Reading a nanobody's grip on a peroxiredoxin, one change at a time

The surface covered here is a greasy patch of prolines and phenylalanines on helices and nearby loops, with charged residues around it. It belongs to a peroxiredoxin from Prevotellaceae, one of a family of enzymes that break down peroxides. The binder is a nanobody, numbered sequentially along the chain shown. Every structure and every binding result below is computed; none has been measured.

Target sequence: MNKNILWMLAAILSYSFAMTACGGCSAIDDETNGDEVIEADSLVVGDQLPEFEVTMNDGSVVRTADLLGQPSVVVLFSVDCMDCRHQLPEIQRLWNMNQADSLIQGQRIPIVLIARECTKEDIEPFWKFSEFTMPYSPQPNRRVYSLFAPRVIPRIYISDAQGIIRYMHVDIAMPTAETIVNEIKELKQ
Starting nanobody: QVQLQESGGGLVQPGGSLRLSCIASGRTSGINSVGWFRQVPGKERTFVSGIRWRDGSTYYVNSVKGRFTISRDRAKNTVYLQMNSLKPEDTAVYYCAAKLRGDLGYYWGQGTQVTVSS

Predicted starting complex, target first:
């Protein structure tokens, strides 16, 4: 009876499925702690912006290349995140200043809001309730978000004209619009 | 400066109905929008539905469309949430929230418990 049962290393590519979206956004990330939340696999100050392409709620497309040549702001959020809901009004104020050309004299910069695991059907009712006018990119998964970090929102990245991250704000360190304006102005110099 | 008081929560069987009320008092003339959020223990509050105070435009998250109806009575400074075809997943504390013009945040009520159980 010759039976060779060969147990090879089975490198099983098991997919961890993200939480199933029901009618709402994927509700909760890891518990936020209130302290510095910088994970080893997250982008940090000094890193290059990752390559991405996203479709905004108005149908326009934004690519990483469109963020180069001037300072830029990337915001990662979910409408079911309490800290994001506190931060989004400040981002709206920043947006209003940018649309009025008062961020940098005579110049608008890219401000790009990218969802984590939130569809348009989940975001739009909240956007209208809150009277937000910022464009956003709905995302049914974490694929774009995961280019930046494995966990924790909100995340705000302020990058220079070469796409190098110069400032970042994560979770509990929620900046005012004025804080972000000052960071942008420092990069203009 | 605005106070909100919820009522109408309770225990109901699956497929049943409840009507929540939110009465606004204080400086209500500045109210821009009123909405409902809900919270399951151990999770954050999530948006459910909202109504624009002035023109009555309504907004619903997908999970409640066709089952929940938000309405307002401006004369009574009251917002209602009619909840039909209730499911166990609708079990939560429901909070009324008001957004005033010019404010960055929300004014919150105290919450009312809704329990959908056999």
């Amino acid at each position: 009876m010759n039976k060779n049962i060969l147990w090879m290393l089975a490198a099983i590519l098991s997919y961890s499925f993200a939480m199933t979206a029901c009618g709402g956004c994927s509700a909760i990330d890891d518990e936020t702690n209130g302290d510095e939340v910088i994970e080893a696999d997250s982008l940090v100050v000094g890193d290059q912006l990752p390559e991405f392409e996203v479709t905004m709620n108005d149908g326009s497309v934004v690519r990483t290349a469109d963020l180069l040549g001037q300072p830029s702001v990337v915001v990662l959020f979910s409408v079911d995140c309490m800290d994001c809901r506190h931060q989004l009004p400040e981002i709206q104020r920043l947006w209003n200043m940018n649309q009025a050309d008062s961020l940098i004299q005579g110049q608008r910069i890219p401000i790009v809001l990218i969802a984590r695991e939130c569809t348009k059907e989940d975001i739009e009712p909240f956007w209208k309730f809150s009277e937000f006018t910022m464009p956003y990119s709905p995302q049914p998964n974490r694929r774009v978000y995961s280019l930046f970090a494995p966990r924790v929102i909100p995340r705000i990245y302020i990058s220079d004209a070469q796409g190098i991250i110069r400032y970042m704000h994560v979770d509990i360190a929620m900046p005012t619009a004025e804080t972000i304006v000052n960071e942008i102005k420092e990069l203009k110099q | 400066q605005v106070q909100l008081q919820e009522s109408g929560g309770g225990l109901v069987q699956p497929g049943g109905s409840l009507r929540l009320s939110c009465i606004a008092s204080g400086r209500t003339s500045g109210i821009n929008s009123v909405g409902w959020f809900r919270q399951v223990p151990g999770k954050e509050r999530t948006f459910v539905s909202g109504i624009r105070w002035r023109d009555g435009s309504t907004y619903y998250v997908n999970s409640v469309k066709g089952r929940f109806t938000i309405s307002r009575d401006r004369a009574k400074n009251t917002v209602y949430l009619q909840m039909n075809s209730l499911k166990p997943e609708d079990t939560a504390v429901y909070y009324c929230a008001a957004k005033l013009r010019g404010d960055l945040g929300y004014y919150w009520g105290q919450g009312t418990q809704v329990t959908v159980s056999s």

In the starting model, binder Phe37 and Phe47 lie against target Phe126 and Phe129, and Tyr59 covers target Pro125, Lys128 and Phe129. Glu44 hydrogen-bonds to the backbone of target Met82, while Arg45 uses its own backbone to reach target Arg85. Arg52 forms a salt bridge with target Glu131. The third loop adds Lys99, Leu104 and Tyr106. Each design below alters the best design so far.

1. Q: The first design carries Leu104→Tyr/Gly105→Asp, both in the third loop. Leu104 rests on target Pro89 and Arg93; Gly105 has no steady contact. Does a larger aromatic ring beside a new negative charge help?
A: The predicted effect is positive, and both changes are carried forward. Tyr104 now reaches target Pro89, Gln92 and Phe132, while Asp105 still touches nothing steadily. The broader ring probably suits this mixed greasy and polar spot, though the two changes were not separated.

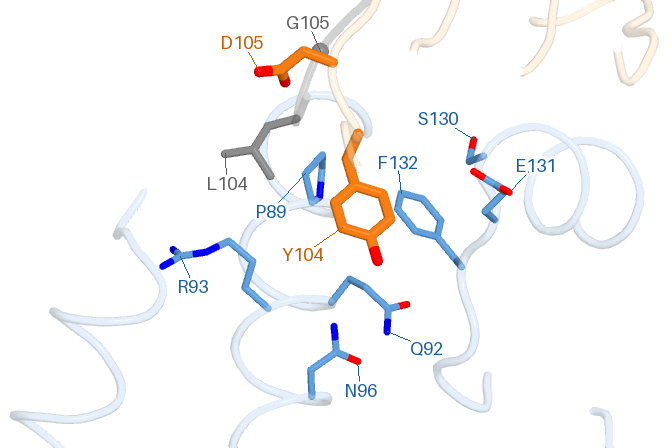
Leu104→Tyr/Gly105→Asp near target Pro89, Gln92, Arg93 and Phe132, with the old side chains gray, the new ones orange and the target's residues blue. Throughout, dashed lines are the polar contacts of just the one model drawn; only those that persist from model to model count as bonds in the text.

2. Q: Next comes Tyr59→Val/Asp105→Val. Tyr59, in the second loop, covers target Pro125, Lys128 and Phe129; Asp105 has no steady partner. Can a small greasy residue do the tyrosine's job?
A: This design is predicted to bind far worse, so Tyr59 and Asp105 stay. Val59 keeps Pro125 and Lys128 but loses Phe129, and contacts made by Glu44 and Asn62 disappear too. A likely reason is that valine is too small and lacks the aromatic ring.

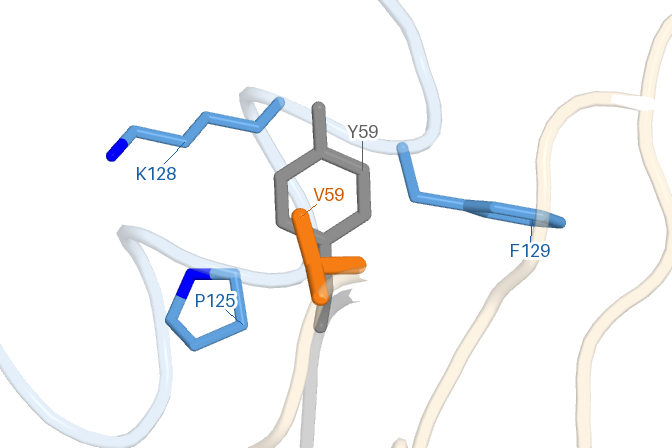
Tyr59→Val beside target Pro125, Lys128 and Phe129.

3. Q: What happens with Ser33→Arg/Gly35→Leu/Asp105→Arg? In the first loop, Ser33 sits against target Phe129 and Gly35 only grazes it. Asp105 remains without a steady contact.
A: It is computed to be strongly unfavorable, and none of the changes is kept. The model finds no dependable placement for this design, so there are no new contacts to read. Leucine may crowd a place where glycine has no side chain, but either arginine could also be to blame.

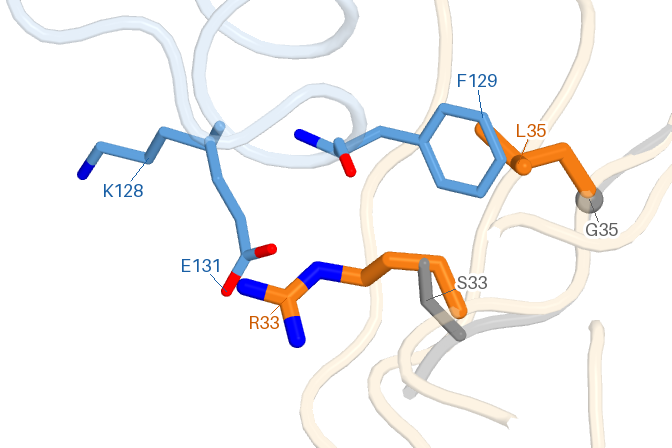
Ser33→Arg/Gly35→Leu near target Lys128, Phe129 and Glu131, with the variant laid onto the earlier design's pose.

4. Q: Consider Gly35→Ser/Tyr106→Asp. Gly35 brushes target Phe129, while Tyr106 lies against that same ring and hydrogen-bonds to target Ser130. How does a short acid fare in the tyrosine's place?
A: Far worse binding is predicted, and the best design so far is unchanged. Again no reliable pose emerges. Aspartate brings charge to a greasy ring and gives up the tyrosine's aromatic surface, a plausible cause, though the serine at 35 may share it.

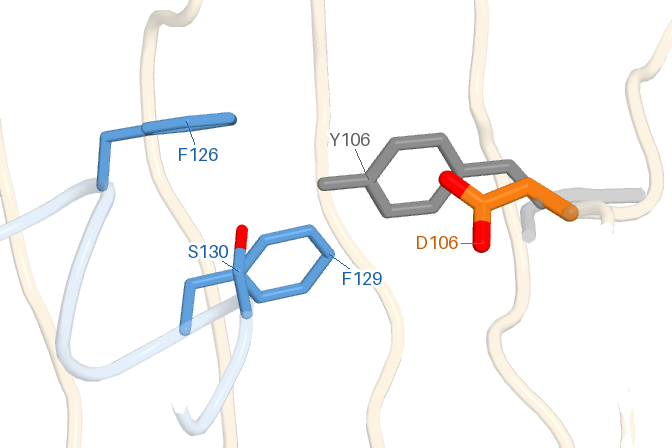
Tyr106→Asp near target Phe126, Phe129 and Ser130, with the variant laid onto the earlier design's pose.

5. Q: Now the first loop takes Asn32→Gly/Ser33→Thr. Asn32 hydrogen-bonds to target Glu131, and Ser33 rests on target Phe129. Is it wise to give up the asparagine's side chain?
A: The design is expected to be a stronger binder, and both changes are carried forward. Gly32 merely skims Glu131, but Thr33 hydrogen-bonds to the backbone of Phe129 and touches both Phe129 and Glu131. Arg52 loses its salt bridge with Glu131 and its other listed contacts, so the gain comes despite that loss. Threonine's extra methyl group may help against the ring.

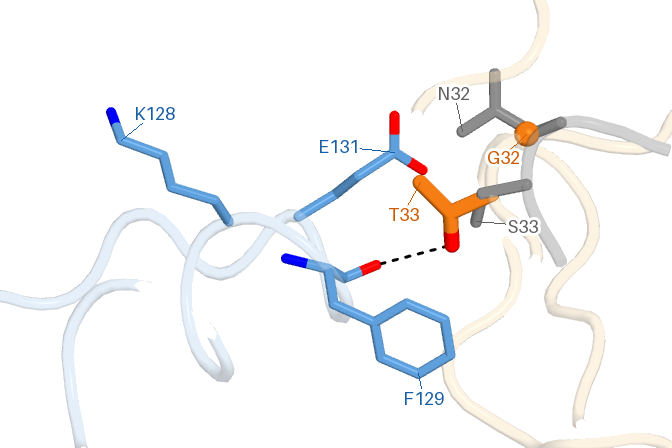
Asn32→Gly/Ser33→Thr near target Lys128, Phe129 and Glu131.

6. Q: Take Gly35→Arg/Tyr59→Phe. Gly35 lightly meets target Phe129; Tyr59 spans Pro125, Lys128 and Phe129. The second change keeps the ring and drops only its hydroxyl. Is that enough?
A: The predicted effect is strongly negative, and neither change is kept. With no trustworthy pose, the contacts cannot say which one does the harm. A long, charged arginine replacing glycine is a reasonable suspect.

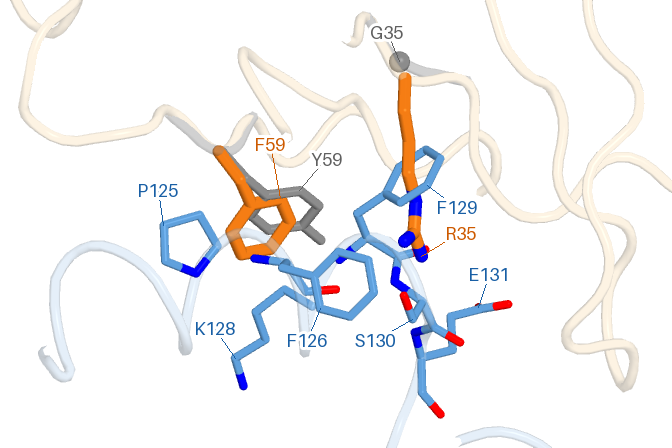
Gly35→Arg/Tyr59→Phe near target Pro125, Lys128 and Phe129, with the variant laid onto the earlier design's pose.

7. Q: Three changes arrive together: Thr33→Arg/Tyr104→Asp/Tyr106→Leu. Thr33 holds the backbone of target Phe129, Tyr104 touches Pro89, Gln92 and Phe132, and Tyr106 meets Phe129 and Ser130. Could a new positive charge near target Glu131 pay for the rest?
A: It is predicted to bind worse, so the three are dropped. Arg33 does form a salt bridge with Glu131 and a hydrogen bond to the backbone of Lys128. Yet Asp104 retains only Pro89, Leu106 retains only Phe129, and Lys99 leaves Glu131. The lost tyrosine surface at 104 probably costs more than the salt bridge returns.

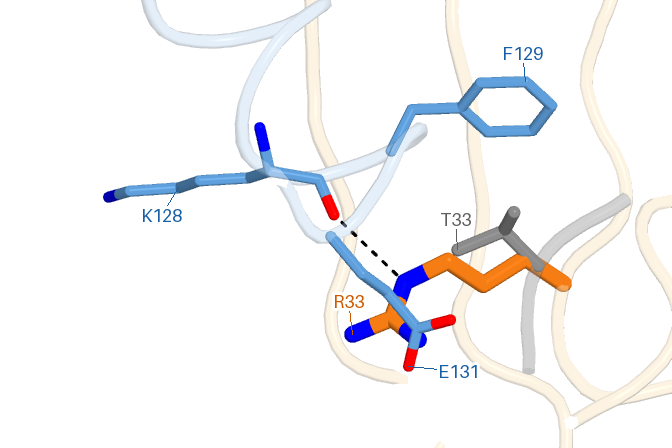
Thr33→Arg near target Lys128, Phe129 and Glu131.

8. Q: The next design has Gly35→Gln/Tyr59→Phe/Arg101→Asn. Gly35 grazes target Phe129, Tyr59 covers its usual three residues, and Arg101 just reaches target Glu131. Does an uncharged side chain at 35 fit?
A: It is expected to be a far weaker binder, and nothing carries over. The model offers no firm placement. Glutamine is uncharged but still much bulkier than glycine, so crowding is possible; the other two changes cannot be excluded.

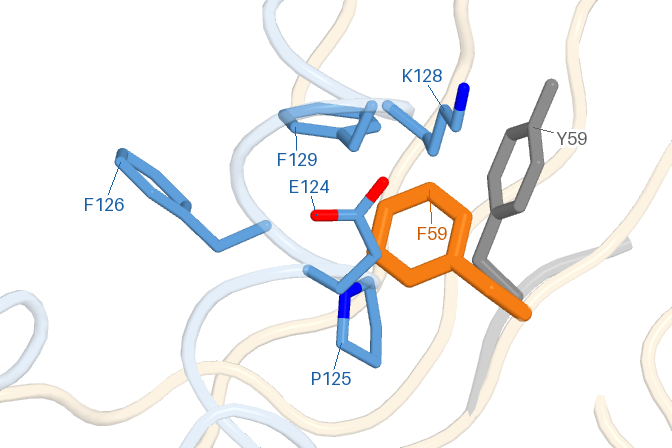
Tyr59→Phe near target Pro125, Lys128 and Phe129, with the variant laid onto the earlier design's pose.

9. Q: What of Val34→Met/Tyr104→Asp/Tyr106→Ser? Val34 scarcely meets target Phe129. Tyr104 lies on Pro89, Gln92 and Phe132, and Tyr106 on Phe129, with a hydrogen bond to Ser130.
A: The computed result is far worse, and the best design so far stands. No pose can be trusted here. Two aromatic rings are exchanged for small polar or charged groups, which probably strips greasy contact from the third loop.

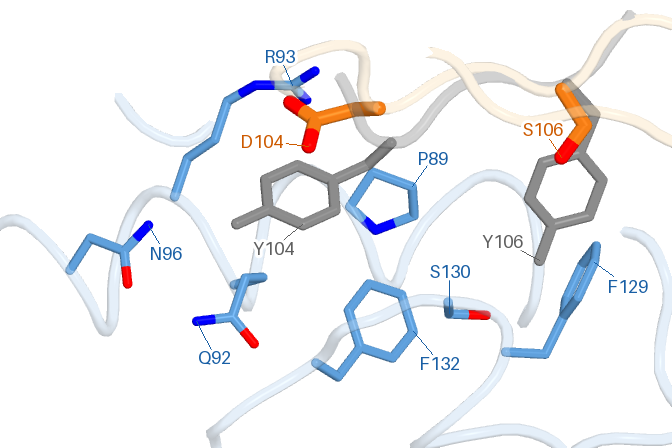
Tyr104→Asp/Tyr106→Ser near target Pro89, Gln92, Phe129, Ser130 and Phe132, with the variant laid onto the earlier design's pose.

10. Q: Here the changes are Gly35→Lys/Tyr104→His/Asp105→Met. Gly35 skims target Phe129, Tyr104 contacts Pro89, Gln92 and Phe132, and Asp105 comes just within reach of Pro89 and Arg93. Will histidine, also a ring, stand in for tyrosine?
A: Binding is predicted to be far worse, and all three changes are discarded. The placement is unreliable, so histidine gets no clean test. Lysine at 35 may bring unwanted bulk and charge.

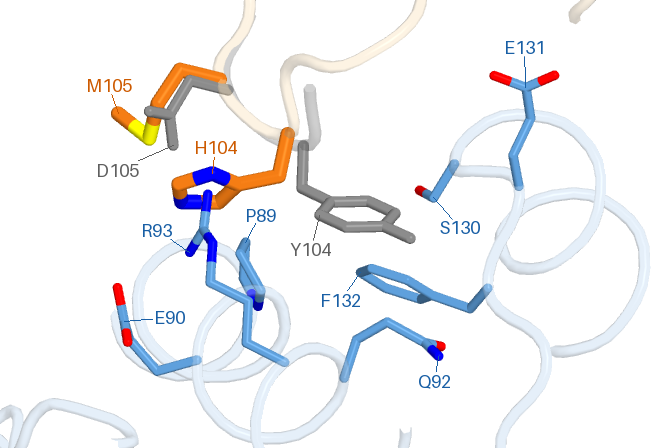
Tyr104→His/Asp105→Met near target Pro89, Gln92, Arg93 and Phe132, with the variant laid onto the earlier design's pose.

11. Q: Try Gly35→Pro/Tyr59→Phe/Tyr106→Phe. Gly35 has its faint contact with target Phe129; Tyr59 and Tyr106 both lie on that residue, and Tyr106 also bonds to Ser130. Both tyrosines keep their rings and lose their hydroxyls.
A: This one is computed to be highly unfavorable, and the earlier residues remain. No dependable pose results. Proline is rigid where glycine is flexible, which may disturb the loop, but the phenylalanines are not cleared.

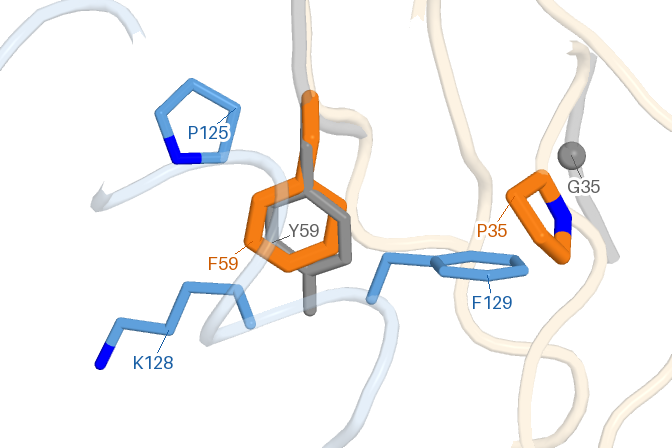
Gly35→Pro/Tyr59→Phe near target Pro125, Lys128 and Phe129, with the variant laid onto the earlier design's pose.

12. Q: A quieter pair is Val34→Met/Thr58→Glu. Val34 lightly touches target Phe129, and Thr58 has no steady contact. Does either position matter?
A: The predicted effect is neutral, and the best design so far is retained. Met34 touches Phe129 as lightly as before and Glu58 meets nothing steadily. The backbone hydrogen bond from Asn62 to target Asp122 is lost, apparently at little cost.

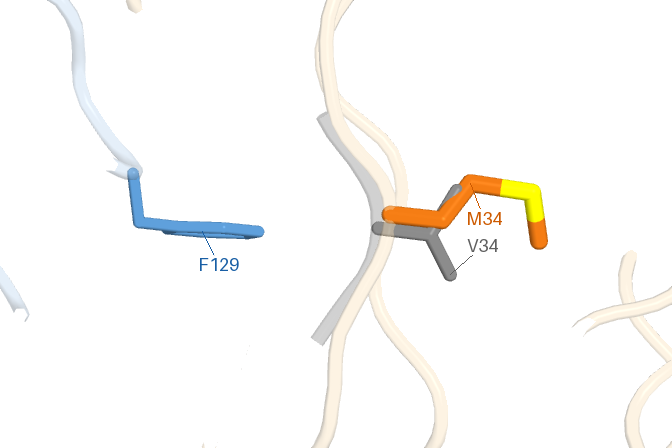
Val34→Met near target Phe129.

13. Q: Consider Gly50→Val/Leu100→Arg. Gly50, in the second loop, grazes target Phe129, and Leu100 grazes target Glu131. Would a greasy side chain at 50 strengthen the hold on the phenylalanine?
A: It is predicted to bind far worse, and neither change is kept. Val50 and Ala97 do press on Phe129, but Tyr59 lets go of it, Lys99 loses Glu131, and Arg100 finds no steady partner. The added bulk at 50 probably displaces Tyr59.

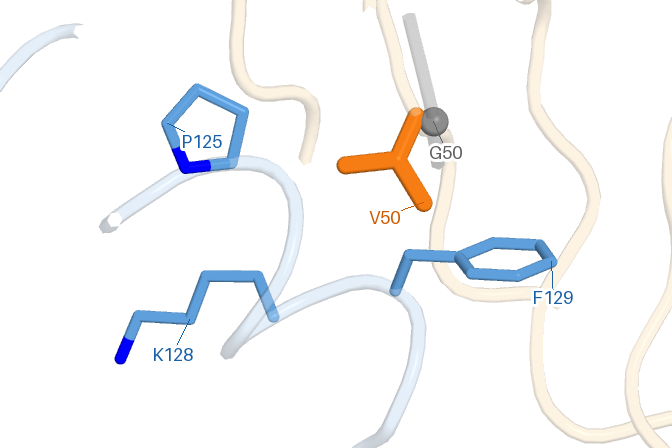
Gly50→Val near target Pro125, Lys128 and Phe129.

14. Q: The same position now gets the smallest possible side chain, in Gly50→Ala/Arg101→Leu. Gly50 and Arg101 have only slight contacts, with target Phe129 and Glu131 respectively. Is one methyl group tolerable?
A: A far weaker binder is expected, and the best design so far is unchanged. Ala50 settles on Phe129 and Tyr59 again loses it; Leu101 still only brushes Glu131. Even a methyl group may intrude here, though losing the arginine's charge could contribute.

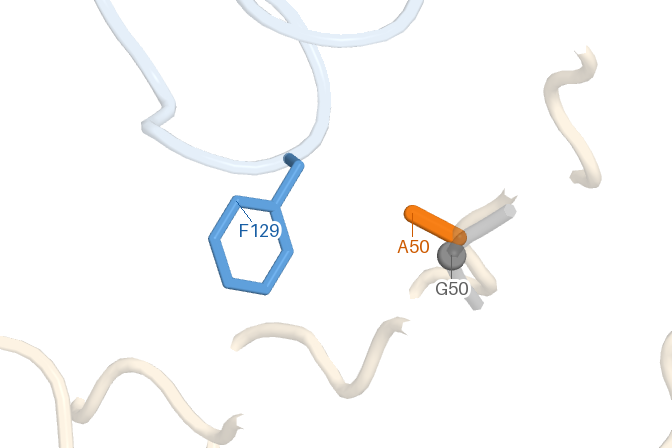
Gly50→Ala near target Phe129.

15. Q: Next is Gly32→His/Gly50→Trp/Tyr59→Asp. Gly32 skims target Glu131, Gly50 skims Phe129, and Tyr59 covers Pro125, Lys128 and Phe129. Can tryptophan at 50 take over from the tyrosine?
A: The predicted effect is strongly negative, and all three changes are rejected. Trp50 does cover Pro125, Lys128 and Phe129, and His32 hydrogen-bonds to Glu131. Asp59 keeps only Pro125, however, and Thr33 loses its bond to the backbone of Phe129. New contacts evidently do not guarantee a better prediction; the swap probably disturbs neighbors that already fit.

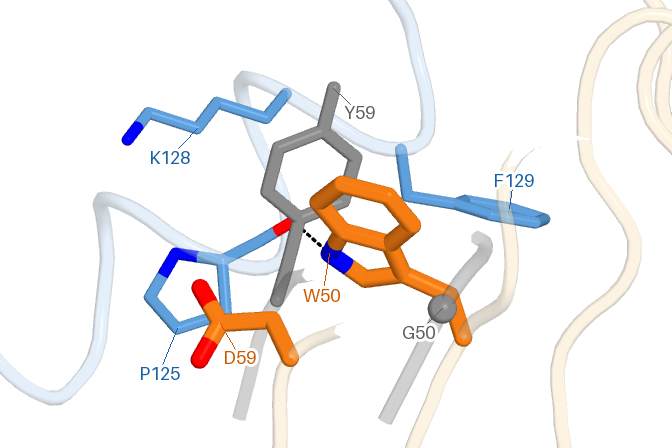
Gly50→Trp/Tyr59→Asp near target Pro125, Lys128 and Phe129.

16. Q: Now Gly32→Ala/Asp103→Ser/Tyr106→Leu. Gly32 just meets target Glu131, Asp103 just meets target Arg93, and Tyr106 lies on Phe129 and hydrogen-bonds to Ser130. What follows when that bond is given up?
A: The design is predicted to bind better, and all three changes are carried forward. Ala32 touches Glu131 as faintly as before, Ser103 has no steady contact, and Leu106 keeps Phe129 but not Ser130. Greasy leucine suits the ring, yet the contacts do not explain the gain, and no single change can claim it.

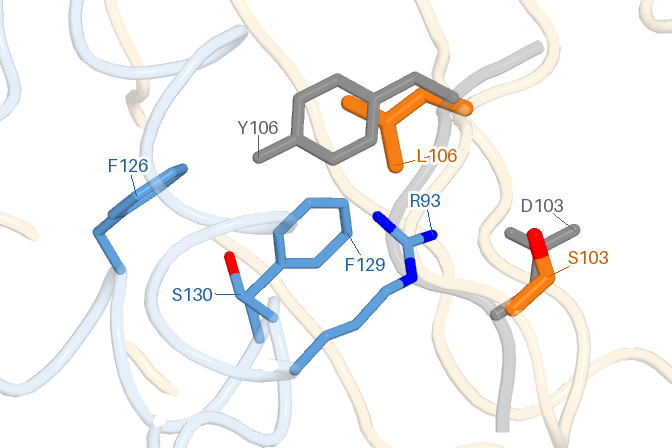
Asp103→Ser/Tyr106→Leu near target Arg93, Phe126, Phe129 and Ser130.

17. Q: Last, Gly35→Trp/Tyr59→Asp. Gly35 barely reaches target Phe129, and Tyr59 covers Pro125, Lys128 and Phe129. Might an acid at 59 find a positive partner?
A: It does, yet the design is computed to be far less favorable and is not adopted. Asp59 forms a salt bridge with target Arg85 and touches Phe129, while Trp35 lightly meets both. The whole binder sits differently, probably because large tryptophan cannot fit where glycine was.

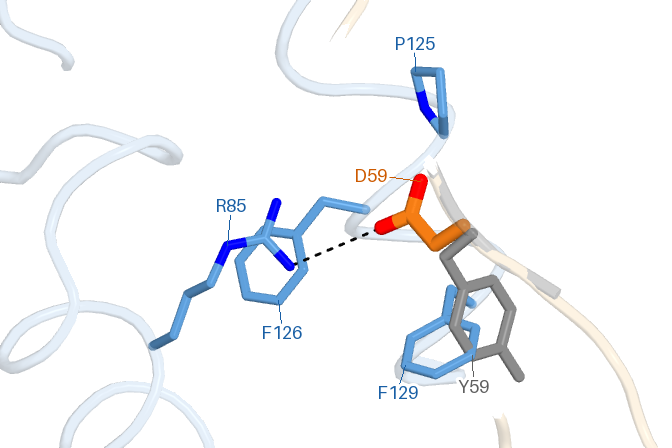
Tyr59→Asp near target Arg85, Pro125, Phe126 and Phe129, with the old binder laid onto the new pose.

The overall best is the design from question 16, predicted to bind far better than the start. It carries Asn32→Ala/Ser33→Thr/Asp103→Ser/Leu104→Tyr/Gly105→Asp/Tyr106→Leu.

Final nanobody: QVQLQESGGGLVQPGGSLRLSCIASGRTSGIATVGWFRQVPGKERTFVSGIRWRDGSTYYVNSVKGRFTISRDRAKNTVYLQMNSLKPEDTAVYYCAAKLRGSYDLYWGQGTQVTVSS

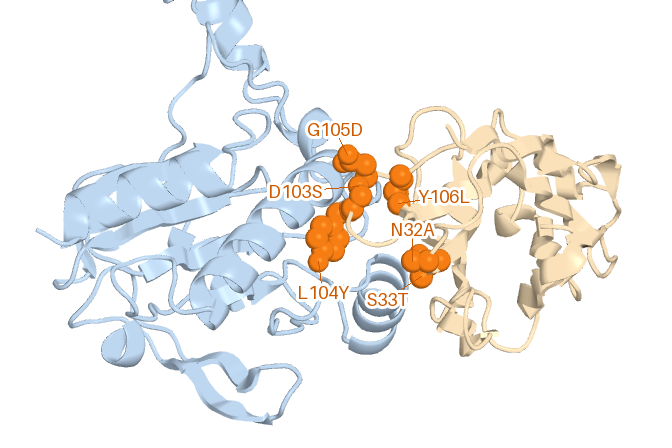
The whole final complex, with the target pale blue, the binder pale orange and the side chains that differ from the start shown as orange spheres.

What does this target want from a binder? The predictions favor a greasy, partly aromatic face centered on target Phe129. Binder Phe37 and Phe47 supply it from the framework, where they were never varied, alongside Glu44 and Arg45. At 59, tyrosine is the safe choice: valine, phenylalanine and aspartate all appear only in far worse designs, though always with other changes. At 33, a small side chain such as threonine, able to hydrogen-bond and touch the ring, is favored over arginine. At 104, tyrosine is favored, and aspartate and histidine appear only in losing designs. At 106, leucine is in the best design but also in a worse one, so its value depends on its company; aspartate, serine and phenylalanine occur only in far worse designs. Lys99 is worth keeping, since it pairs with target Glu131 in the final model. Positions 35 and 50 are best left as glycine: every replacement, small or large, comes with a far worse prediction, although none was tested alone. Above all, a new salt bridge or a larger contact should not be bought by disturbing the residues that already cover Phe129.